The target was glutamine--fructose-6-phosphate aminotransferase [isomerizing] from Gammaproteobacteria.

Target sequence: MLKNIFSTWNTQDVIPSMLQGLQRLEGEYGNFEGVGVATLMDRRIRHQYTQGTGPDLQHLLQKQSFSGHLGIAYMQPESAKYEKNGSVVHFYTTERLAVAYHGVIDNLSDIRNELWALGYEFETKTNGELVLSLIQRYLDIKLSPIDAIKTSAAHLQGIFALMALFAEPELLLAAGKYCPLQISVNGSLGYLGYDTKALSLLSSPITLVAEGNPVVLRPATTALSIENDFASF

Starting nanobody (VHH), numbered sequentially along the chain: QVQLVESGGGLVQAGGSLRLSCAASGSITNVLRMGWYRQAPGKQRELVAAIYRNGGTEYADSVKGRFTISRDNAKNTVYLQMNSLKPGDTAVYYCNLITSYDGDFYQYWGQGTQVTVSS

Predicted complex (target, then binder):
């Protein structure tokens, strides 16, 4: 359904797996305007984006020594295609939290006003920044990352797929509203995404996760769905 | 190639009612949501009501209890029953359709229908 965002985890290093995933999606769905990745390294999030190709991104990541056990990868569709506005990826990151989403969220204006009244300031006022700031608001009032994502997803009105990368504790969380989440795990490697077609290129079985349940991935673990069950709504 | 045609707008006295209709035609697949937005002069377009494929609904706080969204899936038609209208409901109302195809979301918009509520 939504093909432009996926997450990986690996007990070794996610960068090769992320680049392989991007290559597979490009081969299946054709050209994109650009590609980006975010990974955790030493409990800090690093991000790289290029308007070039997967090989251009690979070069940049090697030059800057990117690594990590958890990551988010995304592809931007060509902007000239009006009818695909819901496929644009909205990304924003700090050193501690990264958010990627695509879809339609109708109440971002109201959320901005709520956050502004609470004293939050915005650098870009982009949709990615607004969603990240909402999650950060819930963290600031001491909700756990799982509860912050659950509460944020319930607060957001629309149809969307959301992935968030947390530096401390080191977590990747995914949630969707009307967008089924899909998981493929093979030993020490996993992919998490919203498009069965692209993930079916893996040799591992694909598992569908019911909507409304955030998925939690932790470094050096295959901790699928147990915390998903905890987070039942 | 999807077309949305709104009808039912017009002039009404405060406290009155209107029923908006929007018929979708063309190559329509995998409808995820139908809805109504409105835009008053000098203001941002805002969601008024939405109905999702699973039958779930959402409403702007300013219209809860007064407006009701419904649909006829066989006709790809969405309705907005607007009761207890107020001058603040004056706006152009736009029909919105969200579909999915081949891993992408698509949004379609109608041309809009004017609703004017006189005091």
């Amino acid at each position: 359904m939504l093909k432009n965002i996926f997450s990986t985890w690996n007990t070794q290093d996610v960068i090769p797996s992320m680049l392989q995933g991007l290559q597979r999606l490009e081969g299946e769905y054709g050209n994109f305007e650009g590609v980006g990745v975010a990974t955790l390294m030493d409990r800090r999030i690093r991000h790289q984006y290029t308007q070039g190709t997967g090989p251009d991104l690979q070069h940049l990541l090697q030059k800057q020594s990117f690594s990590g056990h958890l990551g988010i990868a995304y592809m931007q569709p060509e902007s000239a295609k009006y009818e695909k506005n819901g496929s644009v990826v909205h990304f924003y990151t700090t050193e501690r939290l990264a958010v990627a989403y695509h879809g339609v969220i109708d109440n971002l204006s109201d959320i901005r006003n709520e956050l502004w009244a609470l004293g939050y300031e915005f650098e870009t006022k982009t949709n990615g920044e607004l969603v990240l700031s909402l999650i950060q608001r819930y963290l600031d009032i001491k909700l756990s990352p799982i509860d912050a994502i659950k509460t944020s997803a319930a607060h957001l009105q629309g149809i969307f797929a959301l992935m968030a990368l947390f530096a401390e504790p080191e977590l990747l969380l995914a949630a969707g509203k009307y967008c089924p989440l899909q998981i493929s795990v093979n030993g020490s490697l996993g992919y998490l995404g919203y498009d069965t077609k692209a993930l079916s290129l893996l040799s591992s079985p694909i598992t569908l996760v019911a909507e409304g349940n955030p998925v939690v991935l932790r470094p050096a673990t295959t901790a699928l769905s147990i915390e998903n069950d905890f987070a039942s709504f | 190639q999807v077309q949305l045609v709104e009808s039912g707008g017009g002039l009404v006295q405060a406290g009155g009612s209107l029923r908006l209709s929007c018929a979708a035609s063309g190559s329509i697949t995998n409808v995820l949501r139908m809805g109504w937005y409105r835009q008053a002069p000098g203001k941002q377009r805002e969601l008024v009501a939405a109905i999702y494929r699973n039958g779930g609904t959402e409403y702007a706080d300013s219209v809860k209890g007064r407006f009701t969204i419904s649909r006829d899936n066989a006709k790809n038609t969405v309705y907005l029953q607007m009761n207890s209208l107020k001058p603040g409901d004056t706006a152009v109302y736009y029909c919105n359709l969200i579909t999915s195809y081949d891993g992408d979301f698509y949004q379609y918009w109608g041309q809009g229908t004017q609703v004017t509520v006189s005091s």

All structures and effects described here were computed, and none was confirmed by experiment.

Trial 1 made R33Y in CDR1, and the predicted effect was strongly negative. In the starting design, R33 formed a salt bridge with target D106 and lay against target I159. With tyrosine there, the binder could not be placed reliably on the target, plausibly because a neutral ring cannot replace the charge pairing with the aspartate. The starting design remained the template, the running best on which each trial was built.

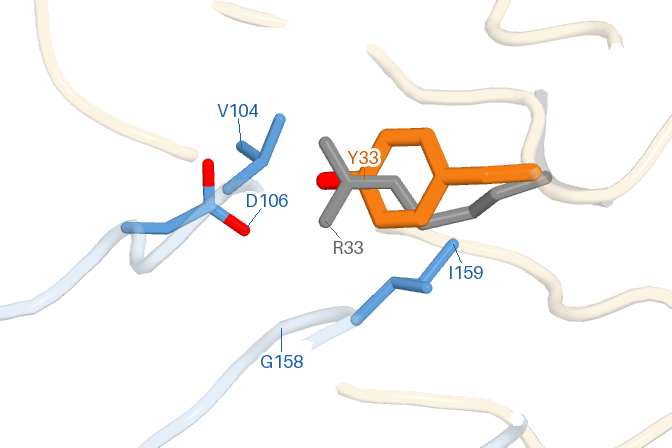
R33Y laid onto the template's pose near target V104, D106 and I159, with the old side chain gray, the new one orange and target residues blue. Dashes in these pictures mark polar contacts in a single prediction; a bond that most other predictions lack is treated as absent in the text.

Trial 2, Y52W+G103D, was predicted to weaken binding greatly. Y52 in CDR2 had rested against target I159 and Y178, while G103 in CDR3 shared a main-chain hydrogen bond with target M1. The variant had no dependable pose and was dropped. Tryptophan may have been too bulky, or aspartate may have restricted a loop that needed glycine's flexibility, but the two effects could not be separated.

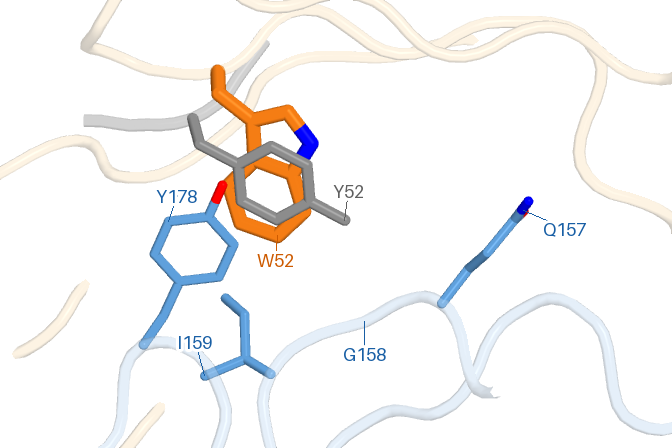
Y52W beside target Q157, G158, I159 and Y178.

In trial 3, Y52S+Y106N also had a large negative predicted effect, leaving the binding mode uncertain and the template unchanged. Y106 in CDR3 had no consistent contact with the target, whereas serine at binder position 52 would be too small to cover target I159 and Y178 as the ring had. That suggested lost packing, although a role for Y106 in shaping its own loop was also possible.

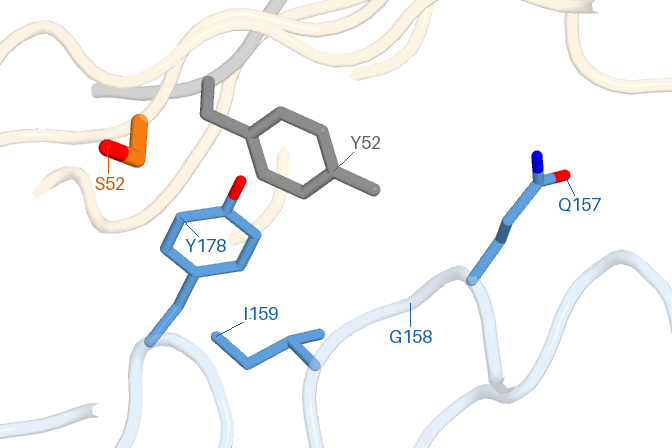
Y52S with target Q157, G158, I159 and Y178.

Trial 4 introduced L32Q+S100R, which was predicted to strengthen binding greatly. In CDR3, S100 had only grazed target M1, but the longer arginine reached the backbone of target Y194 and formed a hydrogen bond. In CDR1, Q32 kept the leucine's contact with target I159 and gave up the one with M1. Binder Y52 also gained packing and a hydrogen bond to the backbone of target G158, while binder R33, Y52 and I98 stopped packing against target I159. The new polar contacts may have outweighed that loss, though neither substitution could be credited alone. This variant became the template.

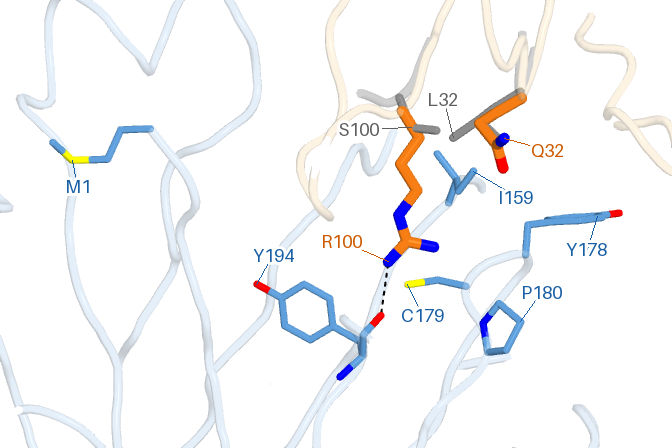
L32Q+S100R among target M1, I159, Y178, C179 and Y194.

For Y52K+G56P, both in CDR2, trial 5 gave a strongly negative prediction. Y52 had been hydrogen-bonded to the backbone of target G158 and packed against G158 and Y178, and binder G56 had just brushed that same tyrosine. No reliable complex emerged, and the pair was discarded. Lysine lacks the flat ring that suited this surface, and proline restricts the backbone far more than glycine, so either could have been responsible.

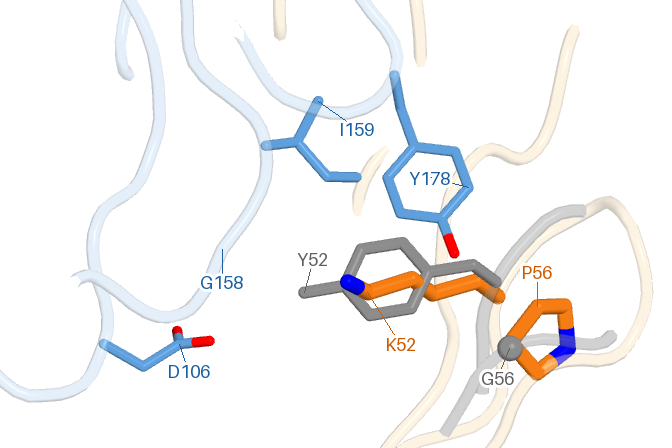
Y52K+G56P near target D106, G158, I159 and Y178.

Trial 6 combined Y52R+D102L and was predicted to weaken binding severely. In this template, D102 in CDR3 made only glancing contact with target L2, D195 and K197. Leucine would put a nonpolar group beside that partly charged patch, while arginine may not have reproduced the fit of Y52 against target G158 and Y178. Without a trustworthy pose, both explanations stayed tentative, and the template was kept.

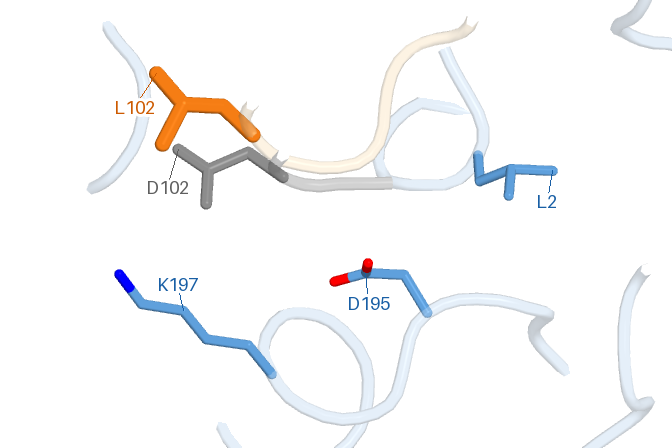
D102L beside target L2, D195 and K197.

The predicted effect of G103A+F105G in trial 7 was strongly negative. F105 in CDR3 had nestled against target H102, G103, I159 and C179, whereas glycine only skimmed target N85 and S87. Binder A103 held none of the light contacts of the glycine it replaced. The whole binder shifted, and its Y52 lost the hydrogen bond to target G158. Removing a well-packed aromatic ring was the likelier cause, though it was not tested alone. Neither substitution was retained.

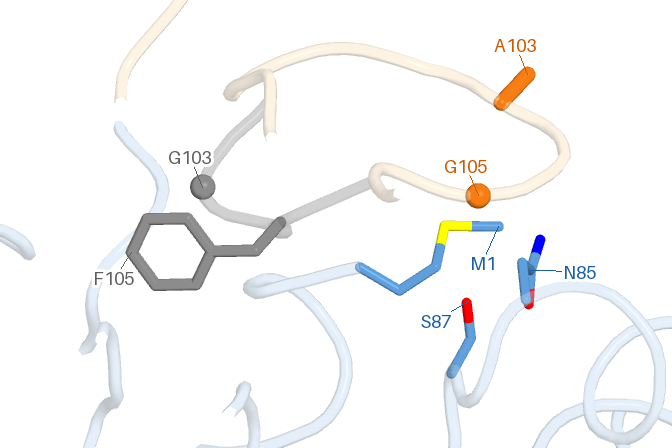
G103A+F105G with target M1, N85 and S87, the old binder laid onto the new pose.

Trial 8 repeated R33Y on the template carrying Q32 and R100, and again binding was predicted to be much weaker. Here R33 no longer packed against target I159 but still paired with target D106. Tyrosine nevertheless left the binder without a credible pose, which pointed to the salt bridge as the important contribution. Arginine stayed.

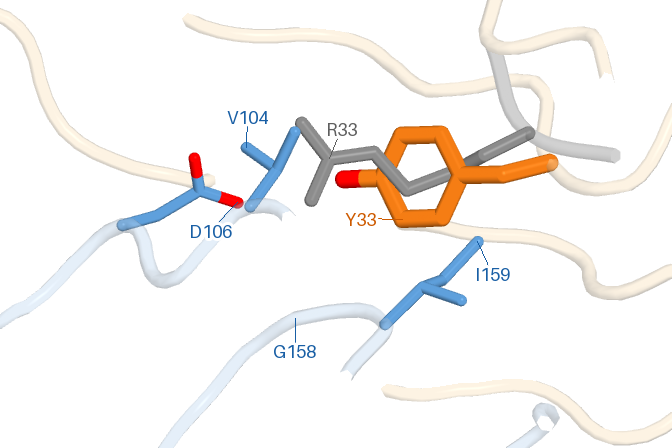
R33Y near target V104, D106, G158 and I159.

Trial 9, R53K in CDR2, was predicted to leave binding essentially unchanged. Neither side chain made lasting contact with the target, and the swap preserved the positive charge. A salt bridge between binder D104 and target K3 disappeared at no evident cost, suggesting that it contributed little. The template kept R53.

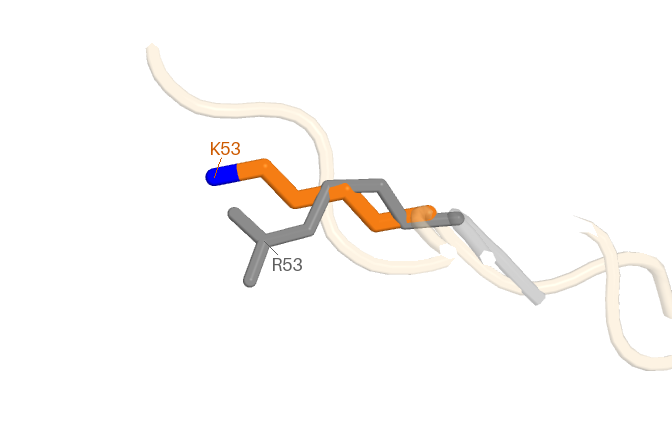
R53K, with no target residue close enough to be drawn.

With Y52D+D102F, trial 10 produced a large negative predicted effect. Aspartate offered a short, charged side chain where tyrosine had covered target G158 and Y178, and phenylalanine added nonpolar bulk near target D195 and K197. The variant could not be positioned with confidence and was set aside. Its result matched the earlier replacements of Y52, although each had come with a second substitution.

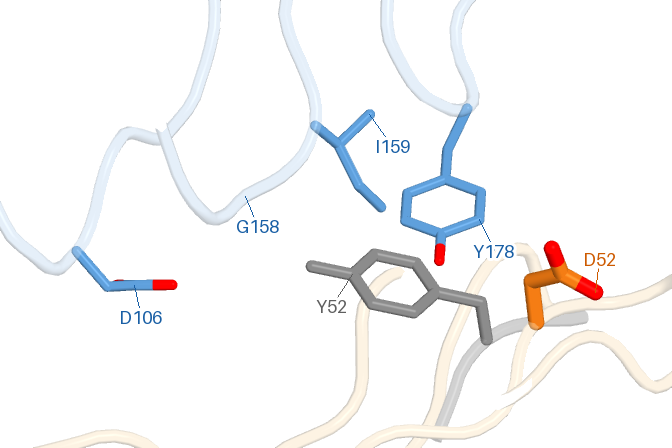
Y52D alongside target D106, G158, I159 and Y178.

In trial 11, Q32Y+D102W was predicted to weaken binding sharply. Binder Q32 had leaned on target I159, and binder D102 had sat at the edge of target L2, D195 and K197. Large aromatic side chains may have crowded either site, but there was no reliable pose to show which. The template did not change.

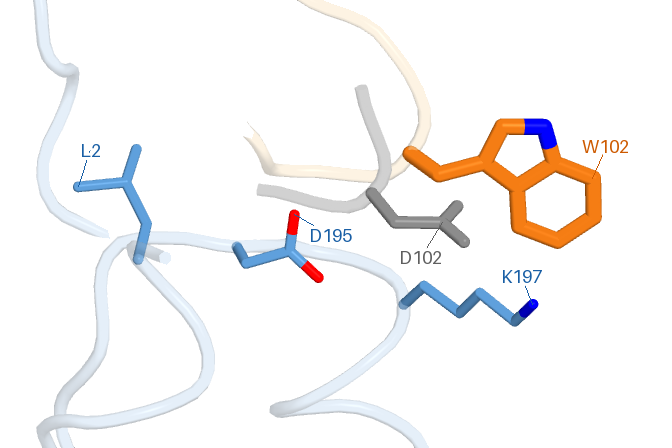
D102W next to target L2, D195 and K197.

Trial 12 tested G56L+I98L, with a strongly negative predicted effect. L56, like the glycine before it, made only slight contact with target Y178. In CDR3, I98 had packed against target V104, whereas L98 lay against target I159, and binder D104 lost its contacts with target K3 and S87. Moving the side-chain branch may have spoiled the fit against V104, or CDR2 may have needed its glycine. These modest contact changes did not fully explain so large a drop, and both substitutions were rejected.

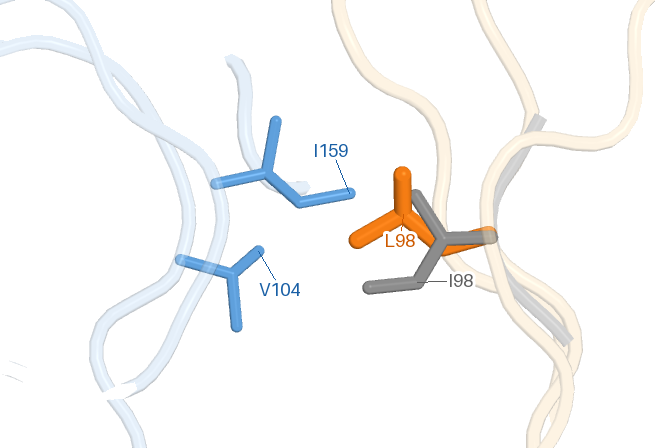
I98L with target V104 and I159.

Trial 13 tested V31I+Y108Q, and the predicted effect was positive. Position 31 in CDR1 had no steady contact with the target before or after. At the end of CDR3, Y108 had also lacked one, while Q108 lightly touched target N85. A smaller polar side chain may have suited that neighborhood, but the contacts explained little, and the gain could not be assigned to either substitution. Both were carried into the new template.

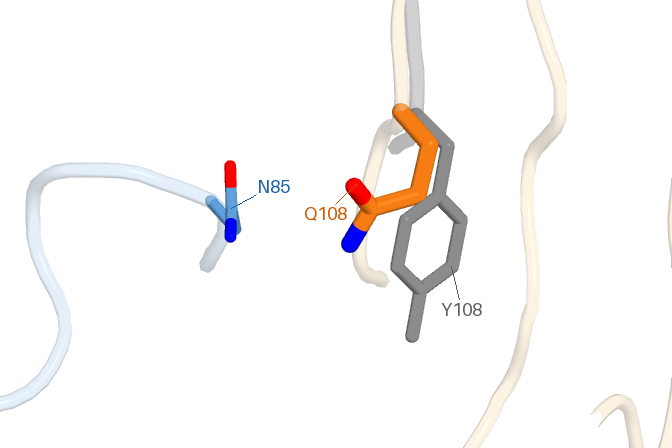
Y108Q beside target N85.

Q32L+Q107H, in trial 14, was predicted to weaken binding. The restored leucine at binder position 32 touched target I159, as glutamine had. In CDR3, H107 still lay against target V104 but lacked the main-chain hydrogen bond that Q107 had made with target N85. Elsewhere, binder Y52 and I98 regained contact with target I159, while binder Y37 lost its packing against target D106, and binder Q44 and E58 lost hydrogen bonds to target S109 and G158, respectively. The added packing apparently did not make up for these losses, and the template stood.

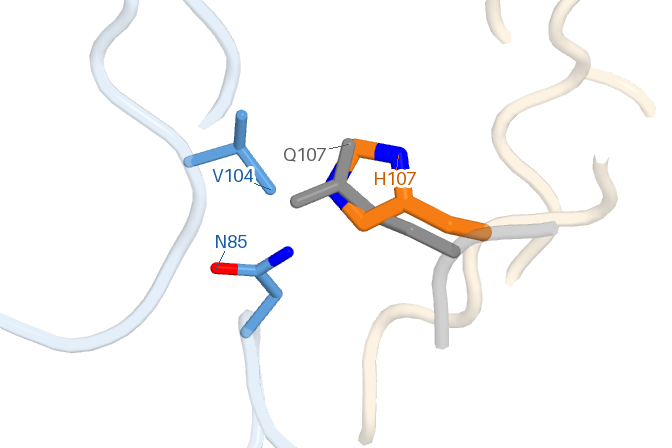
Q107H near target N85 and V104.

Trial 15 made the single substitution D104S in CDR3, which was predicted to strengthen binding. In the template, D104 rested against target M1 without a salt bridge. Serine instead formed a hydrogen bond with target H102, and the neighboring binder F105 traded its packing against H102 for contact with target S87. A small, neutral hydroxyl seemed to suit this spot better than a carboxylate with no charged partner. The variant became the template.

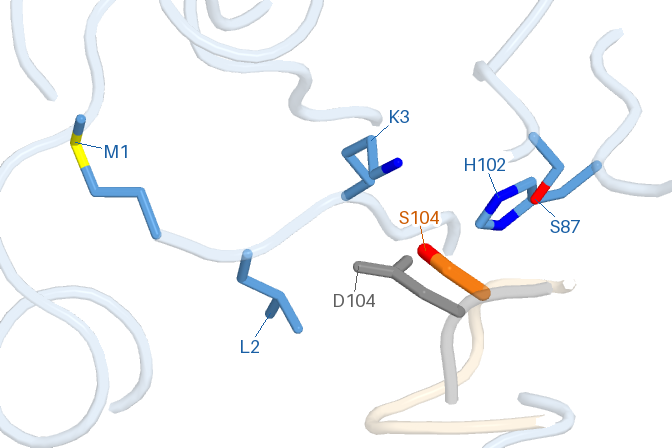
D104S among target M1, K3, S87 and H102.

Trial 16 made Q107H alone, and its predicted effect was negative. Histidine again preserved the packing against target V104 but lost the backbone hydrogen bonding to target N85. Binder F105 also lost its hydrogen bonds and packing with target S87, and new contacts from binder G103 and F105 to target H102 did not compensate. Because the lost bonds involved the main chain, glutamine probably helped by letting this stretch of CDR3 lie in register with the target loop. Q107 was kept.

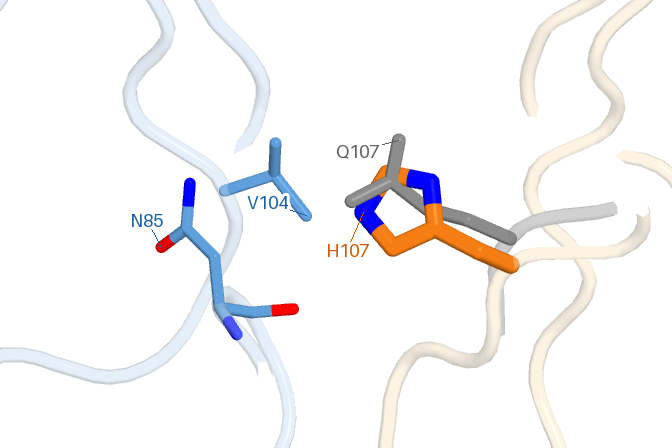
Q107H with target N85 and V104.

In trial 17, R33N was predicted to weaken binding greatly. Asparagine can form hydrogen bonds, but it is short and uncharged and could not replace the salt bridge to target D106. As with tyrosine, no convincing pose was found, which suggested that the position needed arginine's charge, its reach or both. The substitution was not adopted.

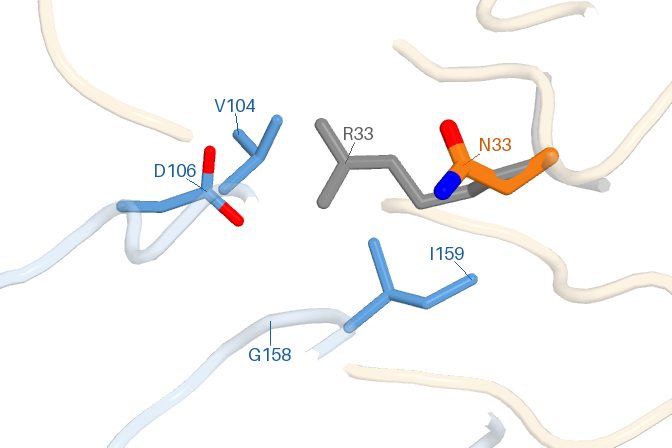
R33N laid onto the template's pose, near target V104, D106, G158 and I159.

The best design was the template from trial 15, carrying V31I+L32Q+S100R+D104S+Y108Q. It had a confidently modelled interface and was predicted to bind much more strongly than the starting nanobody.

Final sequence: QVQLVESGGGLVQAGGSLRLSCAASGSITNIQRMGWYRQAPGKQRELVAAIYRNGGTEYADSVKGRFTISRDNAKNTVYLQMNSLKPGDTAVYYCNLITRYDGSFYQQWGQGTQVTVSS

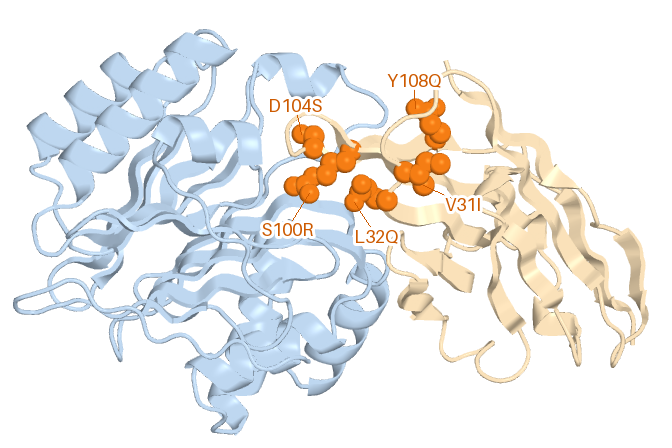
The whole final complex, with the target pale blue, the binder pale orange and side chains that differ from the start as orange spheres.

Overall, the predictions favored a binder that met target D106 with a long, positive side chain at position 33, supported by framework Y37 and L47. They favored tyrosine at binder position 52, where it could both pack against target Y178 and hydrogen-bond to the backbone of target G158. In CDR3, the preferred designs held an aromatic F105 against target G103, I159 and C179, and a branched, nonpolar I98 against target V104. The evidence for binder positions 52, 98 and 105 came only from paired substitutions, and the salt bridge from binder E58 to target K177 was never tested directly.

Around that core, the predictions favored polar binder residues: a small serine at 104 for target H102, and glutamine at 107 to keep the CDR3 backbone bonded to target N85 and S87. Binder R100, reaching the backbone of target Y194, was favored together with Q32, as was I31 together with Q108. The clearest things to avoid were a neutral replacement for binder R33 and histidine at 107. Combinations that replaced binder Y52, put large nonpolar residues at 102, or removed the glycines at 56 or 103 were also consistently disfavored.